Student: How does an antibody grip a site that mixes greasy strands, an exposed glycine-rich loop and scattered charges? The target is an Actinomycetes ATPase, or one domain of it, and the binder is an Fv.

Target: MAHIAVIGERARVEGWALGGALAVPADDPDEVRAAWHALDDDVSVVVLTPAAARCLEEERERHPDAVLIVVTPP

Starting Fv: VH: QVQLVQSGAEVKKPGSSVKVSCKASGYTLDESGVNWVRQAPGQGLEYLGIILVWWDISNYNEKFKGRVTITADKSTSTAYMELSSLRSEDTAVYYCARNRIYSEDPEALPEVWGQGTMVTVSS VL: DVVMTQSPLSLPVTLGQPASISCRSSQSVELLNGFEVLYWFQQRPGQSPRRLIYQASNRASGVPDRFSGSGSGTDFTLKISRVEAEDVGVYYCMQVFRGPQTFGQGTKLEIK

A model of the two together, with the target as the first chain:
């Protein structure tokens, strides 16, 4: 089953909560990495804010094929 | 005023398809997720799927076994939901609802719903 | 699919009195980092739904503070501290933890 998750600063991602995507607020690098590792195995698309994307460079390289990763506009 | 305006009511025969439109007024859909939800008469809400308009990425409820297709046309700021192989149990009001992809102010991301489109499937 | 079960399904309430709605999920809707991915929606008669509560306990913008959400894991509650006439409608919980996203059956709140 495909699912969409959104990780980023609370102020930027709280509005996603219409049920179409799993919004996971994370305001610092440790929270961002924790959010990434907390995603369920049915997540196939991860939307990152630019700040969250910078925190996850290694994680994005390790798991490239299972998940489509996109970064929000600035 | 920011609005989502949906196409008018439809009466369809079993086995046919319906395509419901959802047009944004007062803004573009480029930075939006557009969700589709339906409600059969006298019943609860059922989630159909979403399109992330910026990336043209769609995700669907597997219950519909590939009968649902969600698309968007950025040039007309309009999202579409098409449901094929219609059955009588598909009789429902279909809603679109949008969230912005991104905002620095959560109060600047109001949930906006369309007015609903009644689709009646009968022979 | 994650099954969301609401109770009661019909809730007549005297104006000014509290109301409480229960929602239970067939499996935990908590991420490993502790976030509860449970939302509450309100649908007034003849209107489209609107979001009331996100992440189990946070009020959406413009929602009066008489609405509160609580719970964790599989058991969640929406409370209205003092019911007003404008609160008439159907209330739905929704999980976004696993696809497909699913709603509870709805609870119809009426003023008696």
């Amino acid at each position: 089953m495909a699912h969409i998750a959104v990780i980023g600063e609370r102020a930027r991602v709280e509005g996603w909560a219409l049920g179409g995507a799993l919004a996971v607020p994370a305001d610092d690098p440790d929270e961002v990495r924790a959010a990434w590792h907390a995603l369920d195995d049915d997540v196939s698309v991860v939307v990152l804010t630019p700040a969250a994307a910078r925190c996850l460079e290694e994680e994005r390289e390790r798991h490239p094929d299972a998940v489509l990763i996109v970064v929000t506009p600035p | 005023q920011v609005q989502l305006v949906q196409s008018g009511a439809e009466v369809k025969k079993p086995g046919s398809s319906v395509k419901v439109s959802c047009k944004a007024s007062g803004y573009t859909l480029d930075e939006s997720g557009v969700n589709w939800v339906r409600q059969a008469p006298g019943q609860g809400l059922e989630y159909l799927g979403i399109i992330l308009v910026w990336w043209d990425i769609s995700n669907y409820n597997e219950k519909f076994k590939g009968r649902v297709t969600i698309t968007a046309d950025k040039s007309t700021s309009t999202a579409y939901m098409e449901l094929s192989s219609l059955r009588s149990e598909d009789t429902a009001v279909y809603y679109c609802a949008r969230n912005r992809i991104y905002s620095e102010d959560p109060e600047a991301l109001p949930e906006v719903w369309g007015q609903g489109t009644m689709v009646t499937v009968s022979s | 699919d994650v099954v969301m079960t609401q109770s009661p399904l019909s809730l007549p309430v005297t104006l000014g009195q509290p109301a409480s709605i229960s929602c239970r999920s067939s499996q935990s809707v908590e991420l490993l980092n502790g976030f509860e991915v449970l939302y509450w929606f309100q649908q007034r008669p003849g209107q489209s739904p609107r979001r009331l509560i996100y992440q189990a306990s946070n009020r959406a913008s413009g929602v009066p503070d008489r609405f509160s959400g609580s719970g964790s894991g599989t058991d969640f509650t929406l409370k209205i501290s003092r019911v007003e006439a404008e609160d008439v409608g159907v209330y739905y919980c929704m999980q976004v933890f696993r696809g497909p996203q699913t709603f509870g059956q709805g609870t119809k709140l009426e003023i008696k």

Tutor: It has to cover hydrocarbon while offering partners to the polar groups it buries. Every structure and outcome here is a computed view of the interface, not a laboratory measurement. Numbering runs sequentially along each chain, and residues marked heavy or light are the antibody's; the rest are the target's.

Student: Assess whether heavy Y102->D with light R98->K damages binding.

Tutor: It doesn't; predicted binding improves, and this becomes the reference, the design to beat. In CDR-H3, heavy D102 gives up the tyrosine's contact with P74, but turns a hydrogen bond with R12 into a salt bridge and hydrogen-bonds to T72. Light K98 still pairs with D40. Charge matching may help, though neither mutation is tested alone.

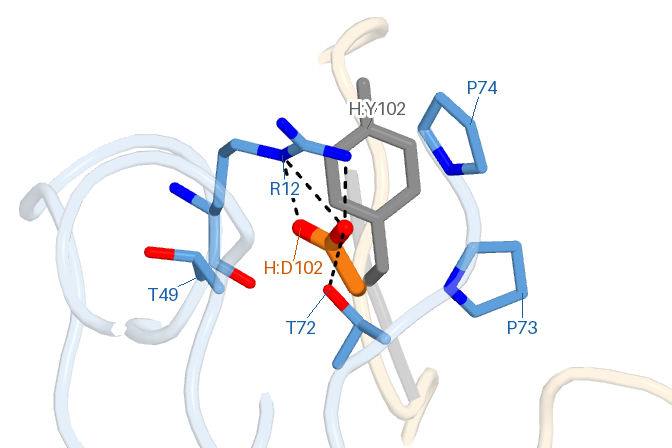
Heavy Y102->D near R12, T72 and P74, with the old side chain gray, the new one orange and target residues blue. Here and below, any dashes link polar atoms that lie close in one sampled model; the text goes by what most predictions agree on, which may be fewer bonds.

Student: Classify binding after heavy E111->Y as increased, decreased or unchanged.

Tutor: Sharply decreased, in the prediction. Either side chain rests against L18, but heavy D102 stops packing on R12, and contacts with G20 and V24 slip. The ring's bulk may disturb CDR-H3 and its neighbors.

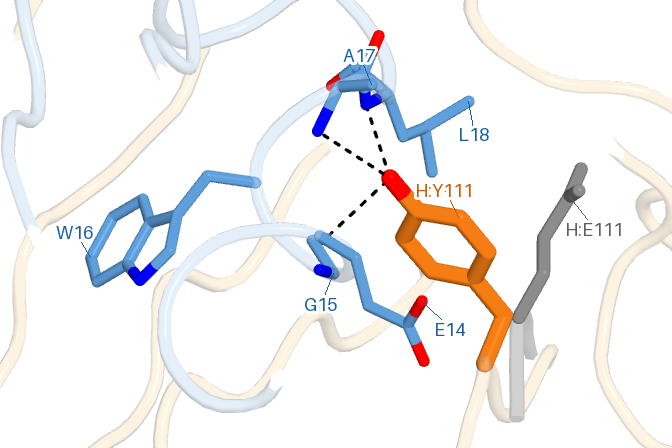
Heavy E111->Y beside target residues E14 through L18.

Student: Will the target be bound less tightly after heavy W55->P with light L31->S?

Tutor: Yes, less tightly, as modelled. Heavy W55 in CDR-H2 covers V47, V70, V71 and T72, while light L31 in CDR-L1 covers L22, V24 and A38. Neither replacement holds a contact, and the heavy D102 salt bridge also goes. Uncovering two greasy patches is the likely cost.

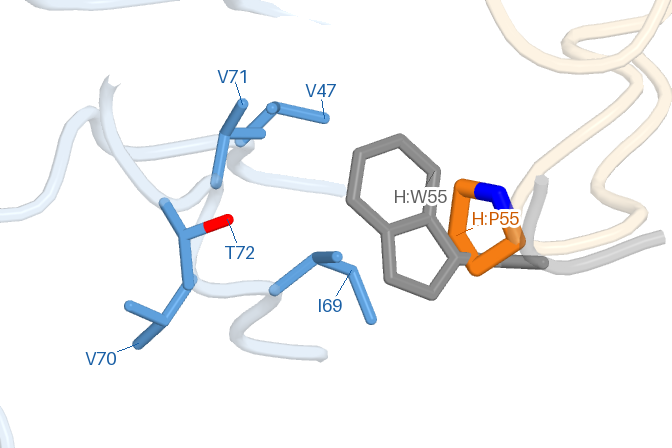
Heavy W55->P near V47, V70, V71 and T72.

Student: Does heavy N35->Q with heavy D102->L improve or worsen binding?

Tutor: It worsens predicted binding greatly. Heavy N35 normally hydrogen-bonds to the G20 backbone, and heavy D102 pairs with R12. Glutamine may be too long, and leucine cannot form a salt bridge, but the variant has no reliable placement in which to check either idea.

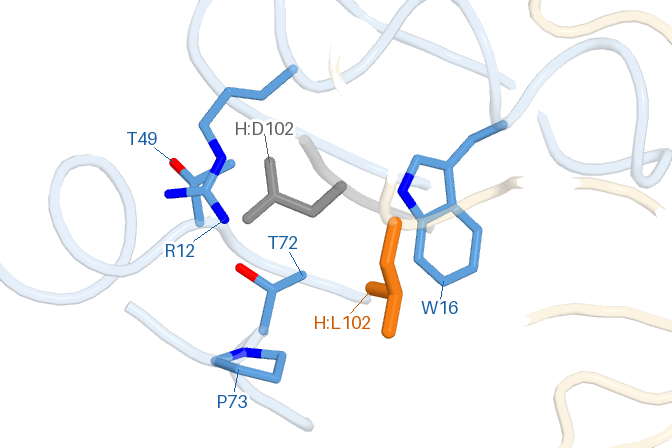
Heavy D102->L near R12, W16 and T72.

Student: How should heavy W55->Y with light Q101->M rank against the reference?

Tutor: Far below it in predicted binding, with an arrangement too uncertain to read. Tyrosine offers the valine patch a smaller ring, and methionine cannot reproduce light Q101's hydrogen bonds to the G19 and G20 backbone. Either could be responsible.

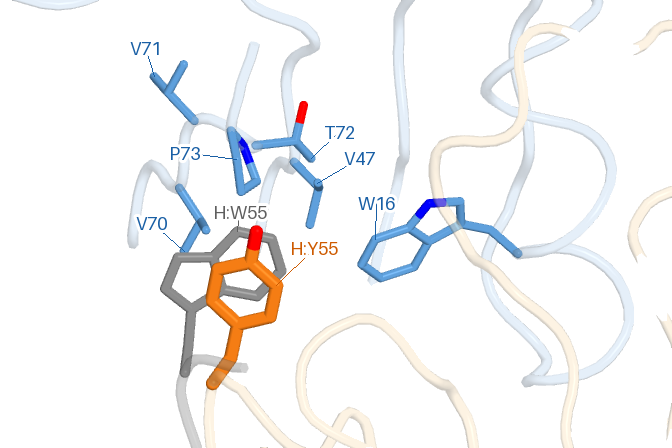
Heavy W55->Y near V47, V70 and V71.

Student: Assess whether heavy L52->I with light K98->R damages binding.

Tutor: It does; computed binding suffers badly. Yet heavy I52 still touches I4 and W16, and light R98 still pairs with D40, so the contacts don't explain it. Isoleucine's branch near the backbone might strain CDR-H2, but this round doesn't isolate it.

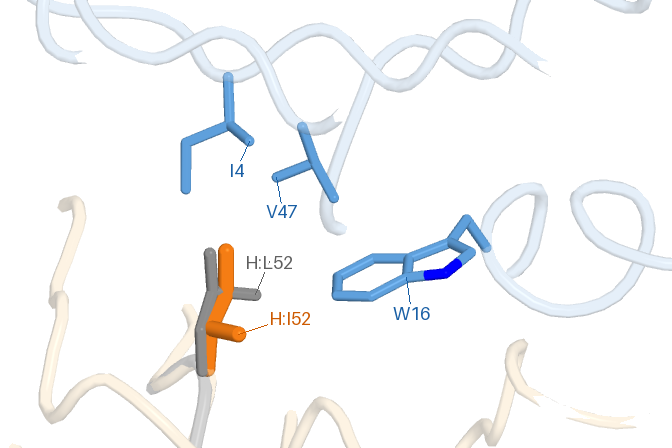
Heavy L52->I near I4, W16 and V47.

Student: How would you classify the effect of heavy E111->D?

Tutor: Predicted binding is greatly decreased. The L18 contact stays and light Q55 gains a hydrogen bond to R10, but heavy D102 again stops packing on R12. Since both a shorter acid and a larger ring fare poorly, glutamate's reach and shape may support CDR-H3.

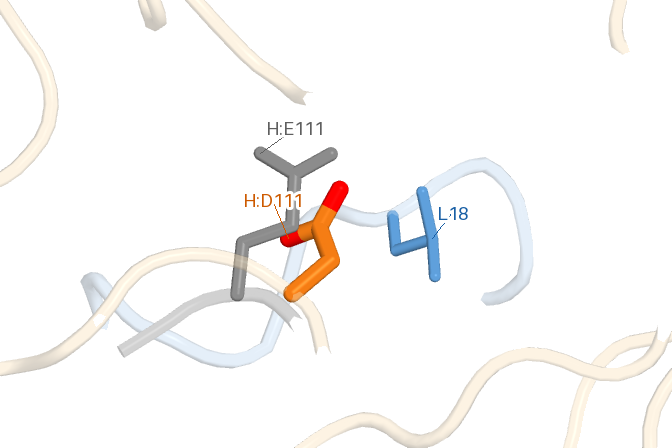
Heavy E111->D beside L18.

Student: Will binding be less tight after light K98->N with light G99->Y?

Tutor: Yes, it is expected to loosen. In CDR-L3, neutral asparagine forfeits the D40 salt bridge. Tyrosine leans on H3, but backbone hydrogen bonds to D42 and H3 disappear. The added packing, including some on L18, apparently doesn't repay those polar losses.

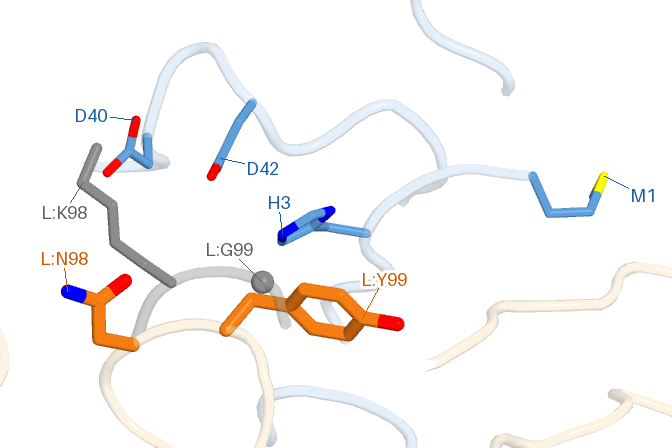
Light K98->N and G99->Y near H3, D40 and D42.

Student: Can you tell me whether heavy I101->E improves or worsens binding?

Tutor: It improves predicted binding and joins the reference. Isoleucine lies against W16, whereas glutamate only grazes A11. Nearby, heavy D102 loses its R12 salt bridge but meets A11, and heavy S103 hydrogen-bonds to E14 and the A11 backbone. The benefit seems to come from CDR-H3 resettling along this helix.

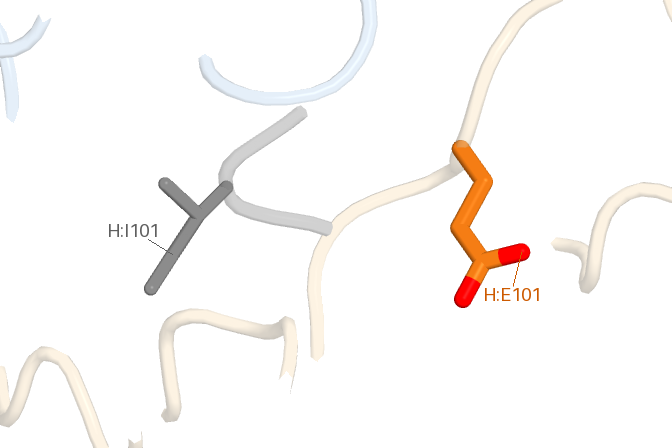
Heavy I101->E, with the old binder laid onto the new pose and no target residue close enough to draw.

Student: Where does light Y39->D rank?

Tutor: Below the reference, by prediction. The CDR-L1 tyrosine sits against A17, which aspartate hardly reaches, and light Q55 loses a hydrogen bond to R10. Despite new contacts elsewhere, a short acid probably makes a poor cover for alanine's methyl group.

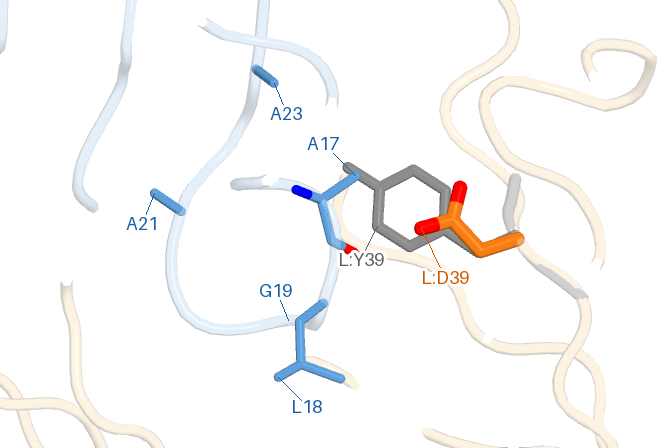
Light Y39->D near A17, G19 and A21.

Student: Assess whether heavy G33->F with light N58->Y damages binding.

Tutor: It doesn't; modelled binding improves, and both mutations enter the reference. Heavy F33 in CDR-H1 packs against W16, and light Y58 in CDR-L2 against R10, residues their predecessors scarcely reach. Heavy N99 lets go of W16, and heavy S103 of E14. The rings plausibly fill empty space, though their separate shares are unknown.

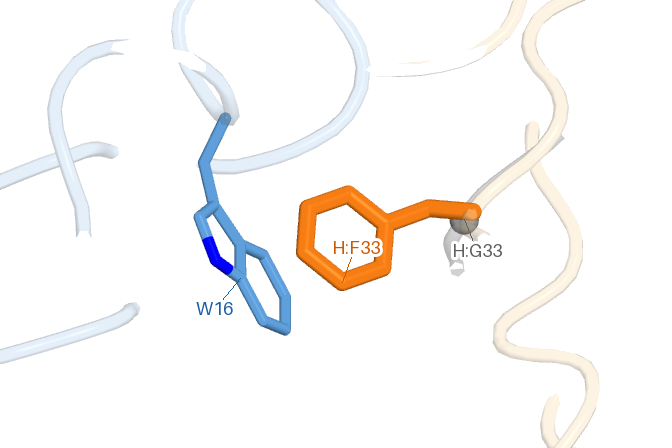
Heavy G33->F beside W16.

Student: Classify the effect of heavy N59->D with heavy S103->F.

Tutor: Computed binding is decreased. Heavy D59 trades a hydrogen bond to the A2 backbone for one to H3. Heavy F103 shifts its backbone bond from A11 to R12 and lays its ring on W16, T72 and P73. Meanwhile heavy L52 loses W16 and heavy W55 loses V71, so new contacts may be displacing better ones.

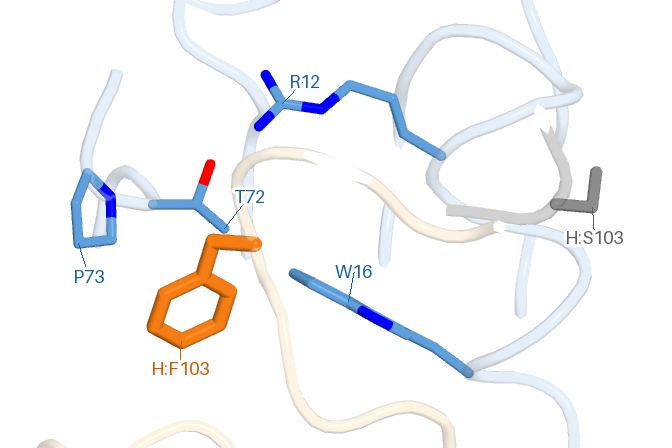
Heavy S103->F near R12, W16, T72 and P73, with the old binder laid onto the new pose.

Student: Will the target be held less tightly after heavy R98->G with heavy R100->A?

Tutor: Yes, the prediction is weaker binding. Alanine removes heavy R100's salt bridge to E14, and heavy D102 comes off A11 and R12. Heavy position 98 only skims L18 either way, though glycine could loosen the base of CDR-H3.

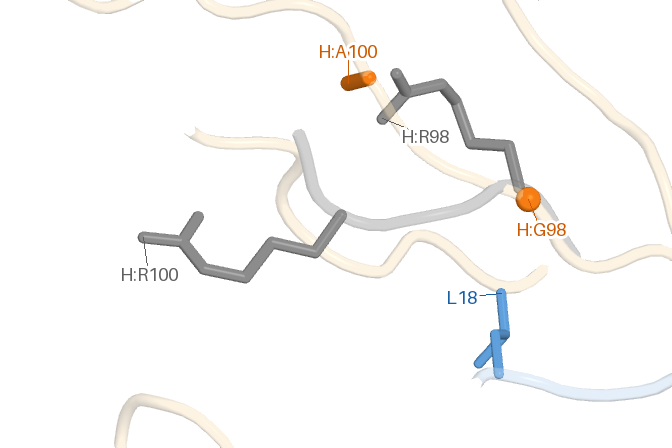
Heavy R98->G and R100->A with L18, the old binder laid onto the new pose.

Student: Does heavy W54->E improve or worsen binding?

Tutor: Neither; it looks neutral in the prediction, so the reference stays. Most of the contact with P73 goes, while light Q101 gains a hydrogen bond to the G20 backbone. This tryptophan appears dispensable.

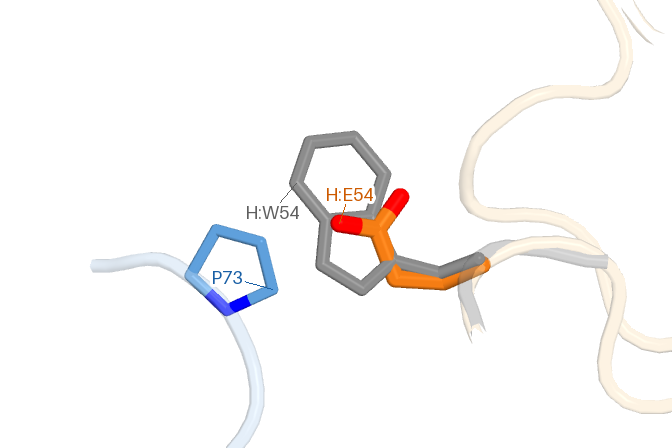
Heavy W54->E beside P73.

Student: How should heavy S103->Y with light L32->S be ranked?

Tutor: About level with the reference in predicted binding, and neither is kept. Heavy Y103 retains the backbone bond to A11 and adds packing on A11 and E14, while light S32 still touches A38. Backbone bonding needs no particular side chain, which may explain the tolerance in CDR-H3.

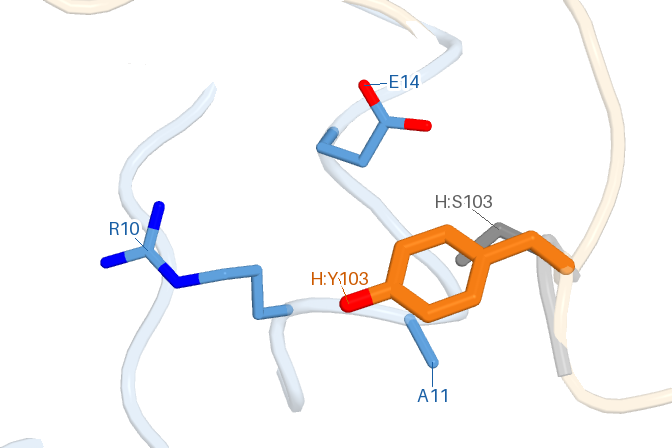
Heavy S103->Y near R10, A11 and E14.

Student: Assess whether light V96->N damages binding.

Tutor: It doesn't; predicted binding is stable, and the reference stands. Packing on G19 gives way to hydrogen bonds with the G19 and A21 backbone, while light Y39 loses its own bond to A21. The exchanges may roughly cancel.

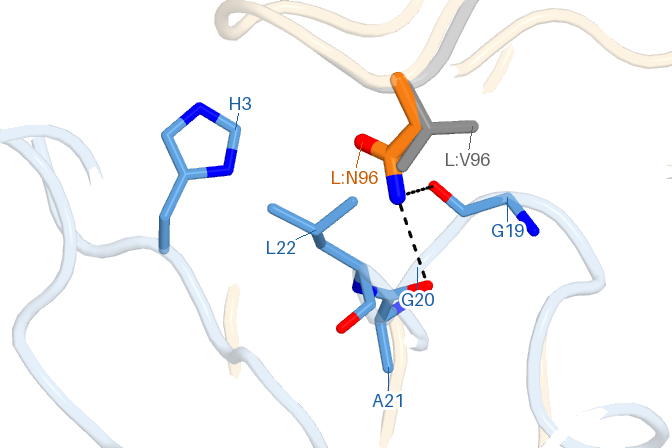
Light V96->N near G19, G20 and A21.

Student: Which design comes out best overall?

Tutor: The one carrying heavy G33->F, I101->E and Y102->D with light N58->Y and R98->K. It is predicted to bind far better than the start, with a confidently modelled interface.

Its sequence: VH: QVQLVQSGAEVKKPGSSVKVSCKASGYTLDESFVNWVRQAPGQGLEYLGIILVWWDISNYNEKFKGRVTITADKSTSTAYMELSSLRSEDTAVYYCARNREDSEDPEALPEVWGQGTMVTVSS VL: DVVMTQSPLSLPVTLGQPASISCRSSQSVELLNGFEVLYWFQQRPGQSPRRLIYQASYRASGVPDRFSGSGSGTDFTLKISRVEAEDVGVYYCMQVFKGPQTFGQGTKLEIK

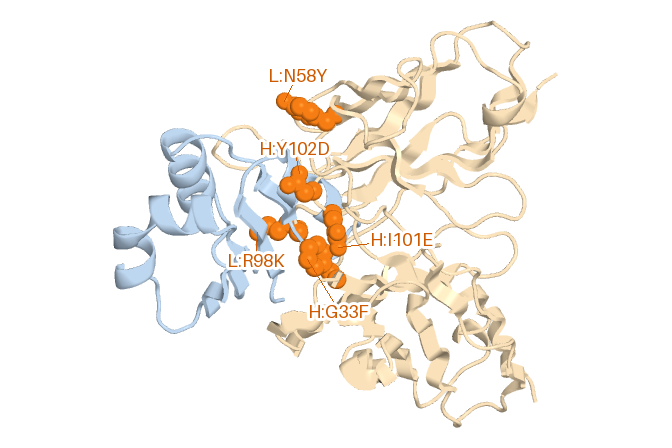
The whole final complex, with the target pale blue, the binder pale orange and side chains that differ from the start as orange spheres.

Student: So what does this target want from a binder?

Tutor: The predictions favor hydrophobic cover: heavy W55 on the valine patch, light L31 on L22 and V24, heavy L52 and F33 on W16, and light Y39 on A17, plus light Y58's ring against R10. They favor amides at heavy 35 and light 101 for the glycine loop's backbone, and positive charges at heavy 100 and light 98 for E14 and D40. Much of this, like the aspartate at heavy 102, rests on paired mutations; the glutamates at heavy 101 and 111 are each supported by single ones.

Heavy 54 and light 96 look more forgiving. The predictions argue against shrinking the main hydrophobic contacts, removing the partners of E14 and D40, or assuming that a conservative swap such as heavy E111->D is harmless.